# An antibody Fv against a nucleotidyltransferase family protein

The target was a nucleotidyltransferase family protein from Ignavibacteriota, or possibly one domain of it. The site covered a helix bearing hydrophobic and charged side chains, the loop leading into it, and part of a second helix.

Target sequence: MNVPELQSALTPYSAELRERFDVRELLLFRSVARNKQTISSDVDLIVKFNGRASFDRYMDLKFFLEKLLGRDVDLVTEKGIKEAIRSQILEDAIRVT

Starting Fv: VH: EVQLVESGGGLVQPGGSLRLSCVASGFTSSYYSDNWVRQAPGKGLEWLSYIMDGMNEIYYADSVKGRFTISRDNAKNSMYLQMNSLRAEDTAVYYCVRRAYVRDDDSFYDNKESWGQGTLVTVSS VL: DIVMTQSPLSLPVTPGEPASISCRSSQSFRVYADRYVDWYLQKPGQSPQLLIYLLNERASGVPDRFSGSGSGTDFTLKISRVEAEDVGVYYCMQRYDGYTFGQGTRLEIK

Folding the sequences together gives this model.
Amino acid sequence: MNVPELQSALTPYSAELRERFDVRELLLFRSVARNKQTISSDVDLIVKFNGRASFDRYMDLKFFLEKLLGRDVDLVTEKGIKEAIRSQILEDAIRVT
Amino acid sequence: EVQLVESGGGLVQPGGSLRLSCVASGFTSSYYSDNWVRQAPGKGLEWLSYIMDGMNEIYYADSVKGRFTISRDNAKNSMYLQMNSLRAEDTAVYYCVRRAYVRDDDSFYDNKESWGQGTLVTVSS
Amino acid sequence: DIVMTQSPLSLPVTPGEPASISCRSSQSFRVYADRYVDWYLQKPGQSPQLLIYLLNERASGVPDRFSGSGSGTDFTLKISRVEAEDVGVYYCMQRYDGYTFGQGTRLEIK
């Protein structure tokens, strides 16, 4: 799934993402995944919440996105990215919300 | 199913320290959190802390923040609660809890919780 | 912290009759956020067990005589026909911001 397709799929749900899941923004990441998707490929997303991350909202958001996109979603917070590669991952990430 | 066994409870003086252990056995999904809950004698339940590796997030209730530390040893399938600066009000039965997310066909969430039997901590002069 | 207040605190019930337990939060939950309310049962001498999660979903093995509902600040657990095995202490819990329990409702057979 490419960036325009992902943005198009998520735009109708912007209010729900913010209000239900406390999402500030979602970013598509992984430089090795550029233009490379199989039908069963994972979608790699970084989430930034407005408040504290919670286990329950993180898991509920992950499942909501997987149902919406019809494929597995690898969801990670900024803290979930190893510090050594965090700057590079974030530099290459593309906002999809 | 997963089974949880707590240990390490006992009598300790105020200001002392104690380390609780909880060993898990049986099958757990890849998505779970490890938690501690306590119940003071004759009182209700209080959720103290949880840890989940995937988020690198640790939660503590305000009543224990700064005094208690939750940790895990995945190789031993074990969780721990280090309790420092203990007070009389920390006297309680302490339960370990594993909360697992299990994905079923079209289900996004099937909550499976396992609770240990509890271990008693008494903080008394 | 969000305070969850239960009523009644003691609930004697005749077997076969319905029971209802109320739980009120100190803050209004937003739409969807009021689904982060769970119910637990602690039977005598046992560890607590999950009964209802996400407002109204029964945990595995929980009979359909148990149901949950609510919105905003007001949440309810109902038992349509109380049985002797239902004796114990019932707790509501919110998991929207932190995890906090109500003070418990002791259900007894009268």

The prefixes H: and L: mark the binder's heavy and light chains, and unprefixed residues belong to the target. Numbering runs sequentially along each chain. All structures and outcomes were computed rather than measured, and real binding may differ. Each trial modified the best design so far, called the incumbent, and was compared with it.

## The F55 helix and its flanks

Trial 1 combined H:Y59H, H:R103S and L:Y32L. H:Y59 had grazed R52, H:R103 had formed a salt bridge with E66, and L:Y32 had rested on E16 and R20. The replacements were predicted to render the binder neither more nor less potent, and the incumbent stayed. The histidine lay against R52 and hydrogen-bonded to the A53 backbone, the serine had no lasting contact, and the leucine kept only R20. Either the lost contacts mattered little or gains offset them.

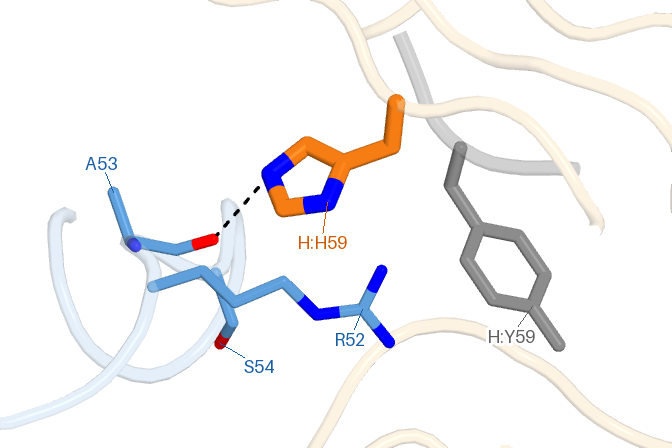
H:Y59H beside R52, A53 and S54, with the old side chain gray, the new one orange and target residues blue. Dashes in these pictures mark polar contacts in a single prediction; the discussion ignores those that don't recur across predictions.

Trial 2 made H:S33A, H:F108L and L:Y99R. H:S33 had sat against F55, H:F108 had brushed K67, and L:Y99 had hydrogen-bonded to D56. The computed call: no difference. Alanine still met F55, and leucine made no stable contact. The new arginine paired with D56 while H:R99 lost its own bridge to that residue, so one cation may simply have displaced another.

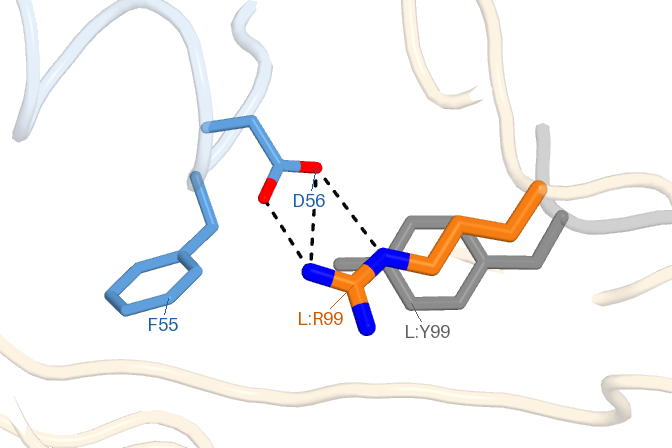
L:Y99R with F55 and D56.

Trial 3 tested H:N56R alone, where the asparagine had only skimmed K79 and G80. For predicted binding, it was likely a wash. The arginine leaned on G80 but found no acidic partner, which may explain the lack of effect.

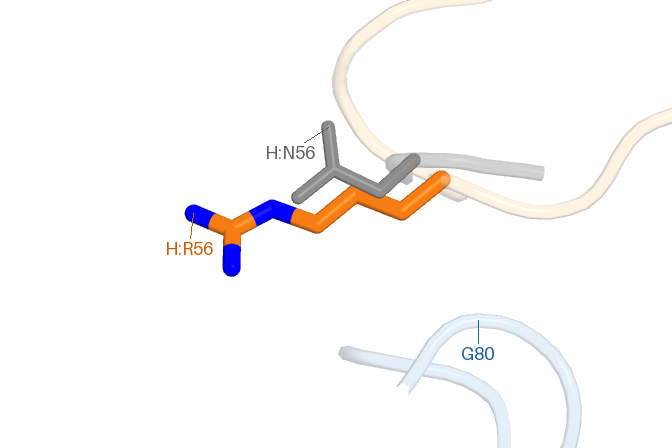
H:N56R near G80, with the old binder laid onto the new pose.

Trial 4 brought together H:Y101F, H:Y109I and L:Y32Q. H:Y101 had covered F55, M59 and F63 and hydrogen-bonded to D56, H:Y109 had touched F63, and L:Y32 had met E16 and R20. In summary, predicted binding moved in neither direction. Phenylalanine retained only F55, isoleucine kept F63, glutamine kept R20, and L:R30 gained a salt bridge with D22. The H:Y101 hydroxyl appeared dispensable in this setting.

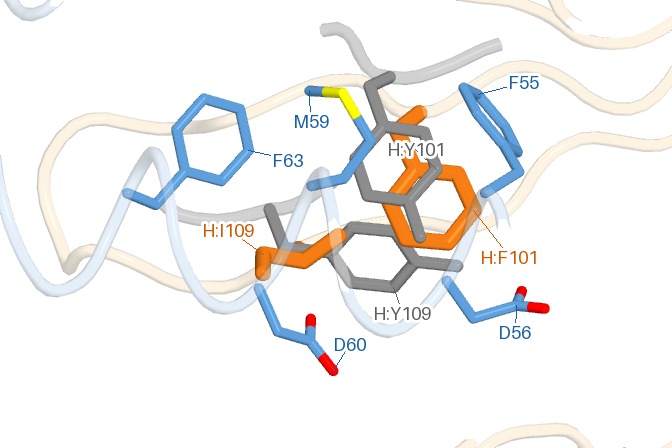
H:Y101F and H:Y109I against F55, D56, M59, D60 and F63.

Trial 5 introduced H:S33H, L:Y96H and L:Y99E. H:S33 had contacted F55, the L:Y96 backbone had hydrogen-bonded to R57, and L:Y99 had bonded to D56. Seemingly, the variant's modelled affinity was the same as the incumbent's. The pose shifted, but H:H33 still met F55 and L:H96 bonded to R57. The glutamate held no contact, as might be expected of an acid near D56. A new hydrogen bond from H:E57 to T77 may have compensated.

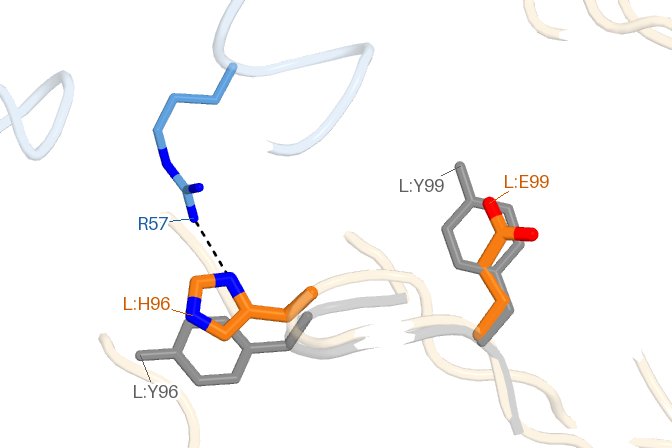
L:Y96H and L:Y99E near R57, with the old binder laid onto the new pose.

Trial 6 made H:Y32P, replacing a tyrosine at the very edge of F55. What it did, basically, was leave predicted binding as it was. Proline touched F55 just as lightly, suggesting that the aromatic ring had contributed little. The starting design remained the incumbent.

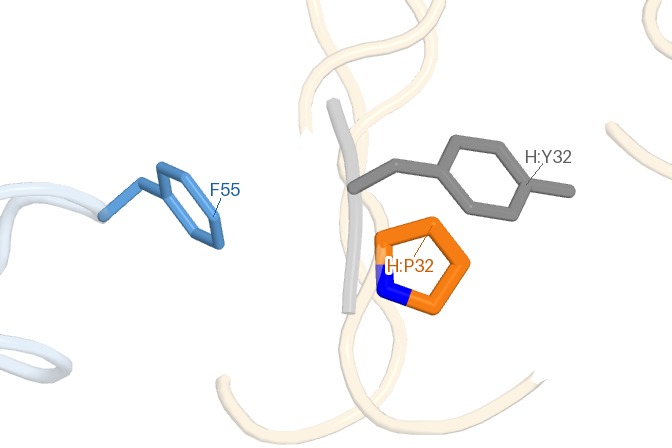
H:Y32P next to F55.

## The R52 loop and D60

Trial 7 combined H:E57K, H:F108L and L:D97T. H:E57 had lain against A53, H:F108 had brushed K67, and L:D97 had formed a salt bridge with R52. The set was predicted to render the binder less potent and was dropped. The variant could not be placed reliably on the target. Since H:F108L had been tolerated in trial 2, suspicion fell on the other replacements, which made the binder more positive near R52 and K79.

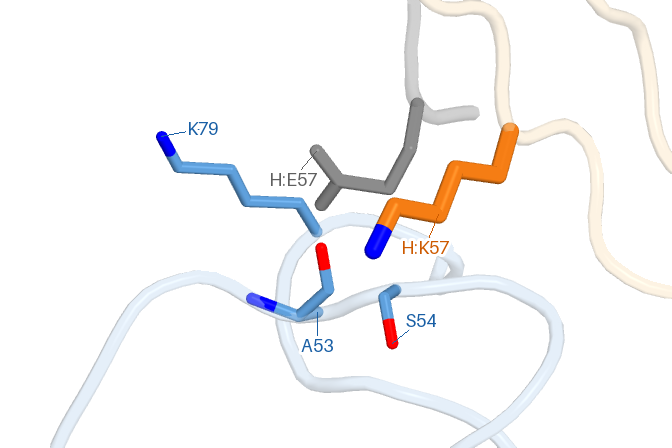
H:E57K with A53, S54 and K79.

Trial 8 joined L:Y36M to H:F108L and L:Y99R. L:Y36 had both pressed against and hydrogen-bonded to D60, while H:F108 had grazed K67 and L:Y99 had bonded to D56. The computed call: worse, so the incumbent stayed. No trustworthy pose emerged. The other two replacements had been harmless in trial 2, albeit alongside H:S33A, which pointed to L:Y36M. Methionine has neither the flat ring nor a hydroxyl to offer a carboxylate.

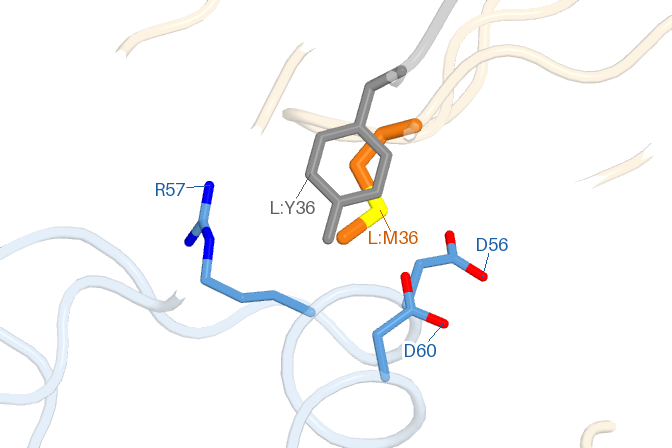
L:Y36M with D56, R57 and D60.

## F63 and the E16–R20 helix

Trial 9 tested H:R103W, at the arginine that had paired with E66. In the prediction it was likely a wash, and it was not kept. Tryptophan settled on F63, and H:Y50 gained a hydrogen bond to the A53 backbone. Together with trial 1, this suggested that the E66 salt bridge was expendable.

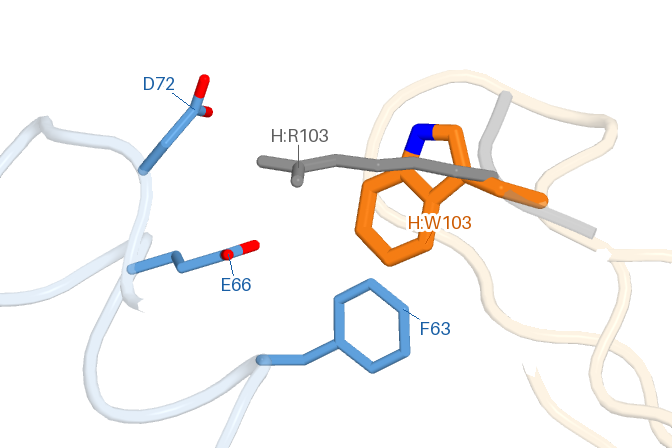
H:R103W among F63, E66 and D72.

Trial 10 made L:Y32W alone, at the tyrosine resting on E16 and R20. In summary, the predicted direction of binding was upward, and the variant became the incumbent. Tryptophan lay against R20, as leucine and glutamine had in trials that brought no gain, so the contacts alone did not explain the result. A broad indole ring may have covered the arginine's long side chain and flat charged group more effectively.

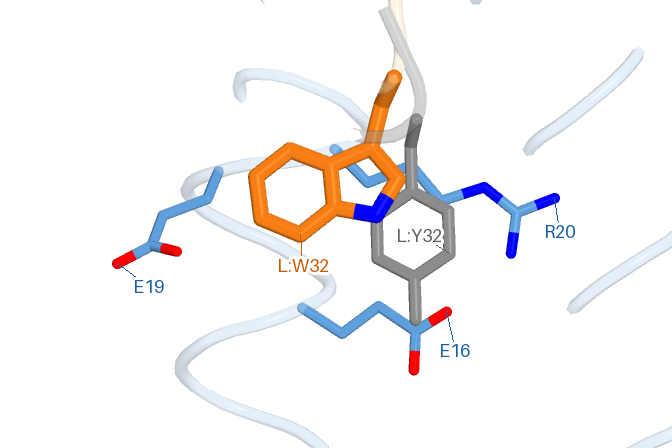
L:Y32W with E16, E19 and R20.

Trial 11 tested L:R30S, where the incumbent's arginine had hydrogen-bonded to the E19 backbone. Seemingly, the computed affinity was the same, and the arginine was retained. Serine made no persistent contact. The lost bond was probably worth little, as is common where water can readily take a partner's place.

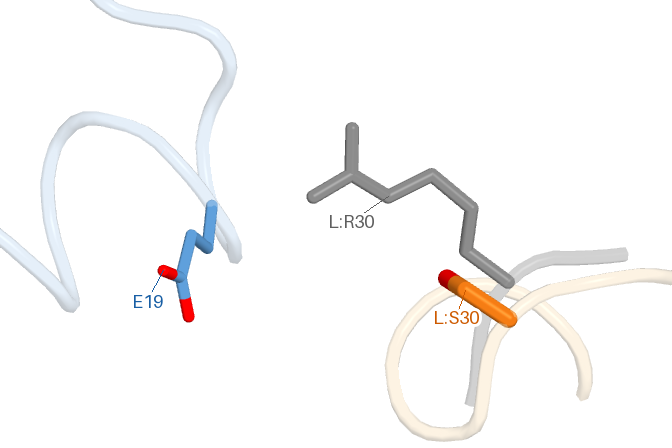
L:R30S beside E19.

## D56 and the hydrophobic face around it

Trial 12 combined H:E57D, H:Y101F and L:Y36R. H:E57 had lightly touched A53, T77 and K79. H:Y101 had covered F55, M59 and F63 and bonded to D56, and L:Y36 had rested on D56 and D60, bonding to the latter. What the set did, basically, was reduce predicted binding, and it was discarded. No dependable pose was found. H:Y101F had been tolerated earlier, whereas L:36 and H:57 had each been changed in another losing trial. Arginine might seem suited to two aspartates, but the tyrosine's shape may have mattered more than charge.

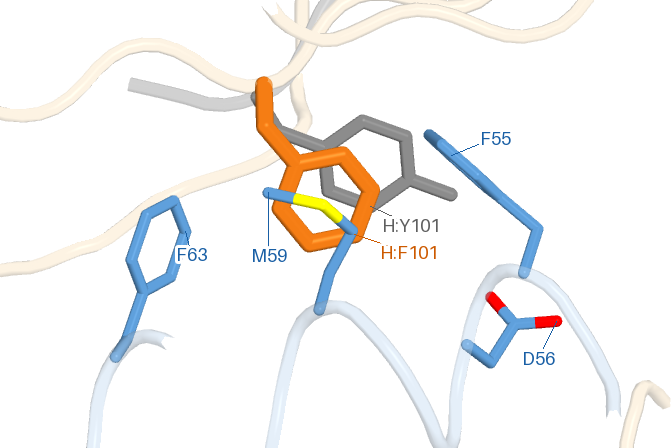
H:Y101F against F55, D56, M59 and F63.

Trial 13 made H:Y31R, H:N56R and L:R95Y. H:Y31 had lain on M59 and K62, H:N56 on G80, and L:R95 had pressed against D56 and formed a salt bridge with it. The replacements were predicted to render the binder far more potent, and all three entered the incumbent.

H:R31 kept M59, hydrogen-bonded to Y58 and reached D74 for a salt bridge. Arginine suits such a spot, with a hydrocarbon stem for packing and a charged tip for polar partners. L:Y95 still rested on D56, perhaps relieving crowding of positive charge with H:R99, while H:R56 only grazed K79. Elsewhere, H:Y50 bonded to the A53 backbone and H:E57 to T77. Because H:N56R alone had been neutral, the other two were the likelier contributors, though neither was isolated.

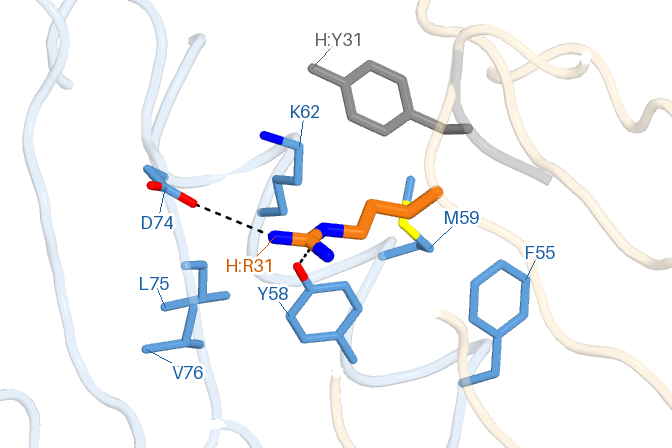
H:Y31R among F55, Y58, M59, K62, D74, L75 and V76.

Trial 14 introduced H:R31N, H:Y101T and H:R103G. H:R31 had engaged Y58, M59 and D74, H:Y101 had spanned F55, D56, M59 and F63, and H:R103 had met F63 and E66. The computed call: far worse, and the incumbent stood. The variant had no credible pose. Shortening all three side chains probably uncovered the hydrophobic face, and glycine may have loosened CDR-H3. Since H:103 had accepted serine earlier, the other two positions were more suspect.

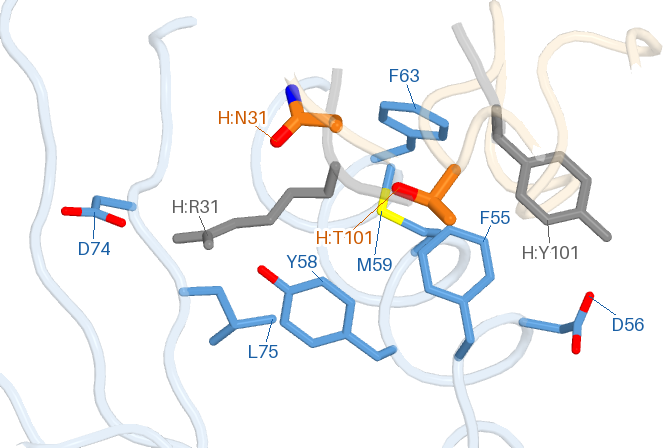
H:Y101T and H:R31N near F55, D56, Y58, M59, F63, D74 and L75, with the variant laid onto the earlier design's pose.

Trial 15 combined H:S33K, L:Y95K and L:Y96P. H:S33 had touched F55, L:Y95 had rested on D56, and the L:Y96 backbone had bonded to R57. For predicted binding this was likely a major setback, and it was rejected. With no reliable pose, the cause remained uncertain. H:33 had accepted alanine and histidine, but lysine may have buried a charge against F55. L:Y95K removed a ring from D56, and proline could have distorted CDR-L3.

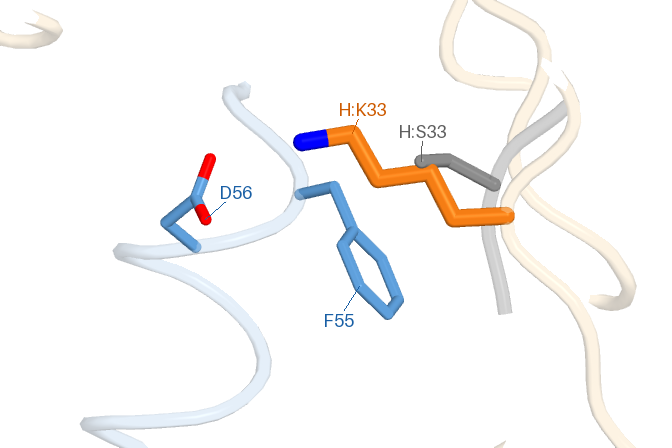
H:S33K beside F55 and D56, with the variant laid onto the earlier design's pose.

## CDR-H2 and Y58

Trial 16 made H:M55I, H:V102P and L:A59E. H:M55 had lain against Y58 and G80, sharing a backbone hydrogen bond with the latter. H:V102 had brushed F63, and L:A59 had made no regular contact. In summary, the computed direction of binding was upward, and this variant became the incumbent.

None of the new side chains held the target steadily, so direct contacts did not explain the gain. The pose shifted, bringing H:Y50 onto S54 and F55 and H:R31 onto F63, while H:Y101 lost its bond to D56. The replacements may have acted through loop shape, for instance by proline stiffening CDR-H3.

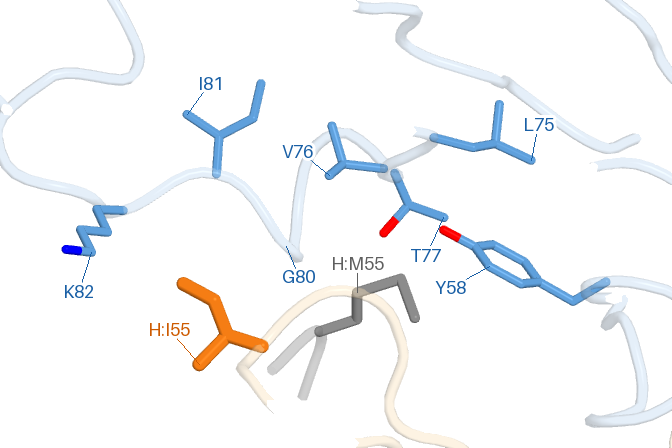
H:M55I with Y58, L75, V76, T77, G80, I81 and K82.

Trial 17 combined H:M52L, H:R103H and L:W32A. H:M52 had contacted F55, Y58 and M59, H:R103 had rested on F63, and L:W32 had by then spread across E16, E19 and R20. Seemingly, the modelled affinity was lower than the incumbent's, and the set was dropped. Leucine lost M59, histidine kept F63, and alanine kept only R20. Removing the tryptophan was a plausible cause given trial 10, although the shorter reach of leucine may also have counted.

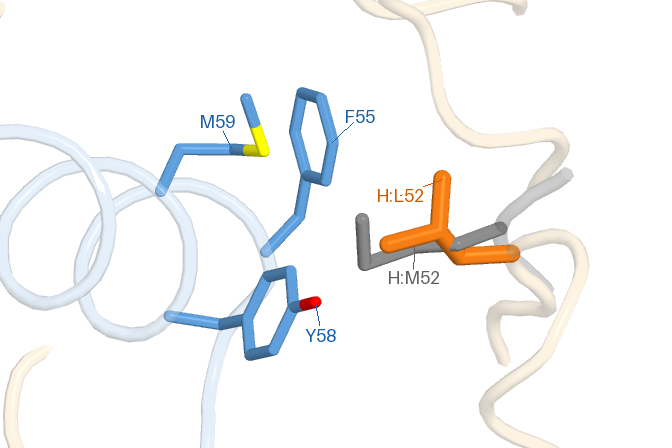
H:M52L against F55, Y58 and M59.

## What the target wanted from a binder

The best design came from trial 16 and was predicted to bind far better than the start, with a confidently modelled interface. It carried H:Y31R, H:M55I, H:N56R, H:V102P, L:Y32W, L:A59E and L:R95Y.

Final Fv: VH: EVQLVESGGGLVQPGGSLRLSCVASGFTSSRYSDNWVRQAPGKGLEWLSYIMDGIREIYYADSVKGRFTISRDNAKNSMYLQMNSLRAEDTAVYYCVRRAYPRDDDSFYDNKESWGQGTLVTVSS VL: DIVMTQSPLSLPVTPGEPASISCRSSQSFRVWADRYVDWYLQKPGQSPQLLIYLLNERESGVPDRFSGSGSGTDFTLKISRVEAEDVGVYYCMQYYDGYTFGQGTRLEIK

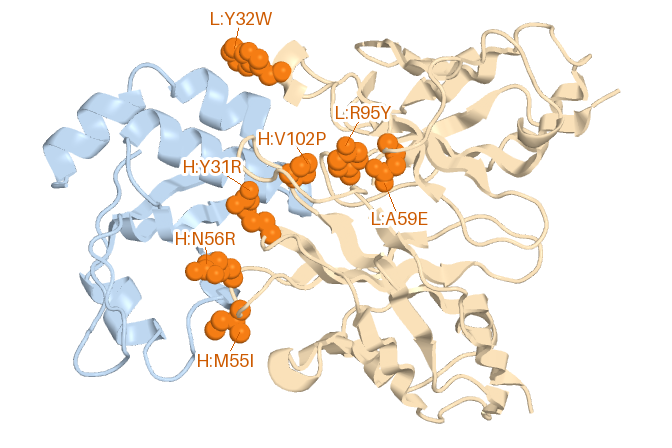
The final complex, with the target pale blue, the binder pale orange and side chains that differ from the start as orange spheres.

The predictions favored covering F55, Y58, M59 and F63 with long or aromatic side chains: arginine at H:31, methionine at H:52, and rings at H:50 and H:101. In the final pose H:R31 packed on M59 and F63 and no longer bridged to D74. At D56 and D60, they favored tyrosines at L:36 and L:95, with H:R99 and H:K112 supplying positive charge to D56. Acidic binder residues met the flanking loops, H:D62 and L:D1 pairing with R52 and H:E57 bonding to T77. The clearest single preference was tryptophan at L:32, over R20.

Replacements at H:32, H:103 and L:30 made little predicted difference on their own, and an individual salt bridge was a poor guide to outcome. The changes to avoid, all inferred from combined replacements, were losing the L:36 tyrosine, shrinking H:31, H:101 or L:32 to small residues, putting lysine against F55 or proline at L:96, and removing acids near the R52 loop.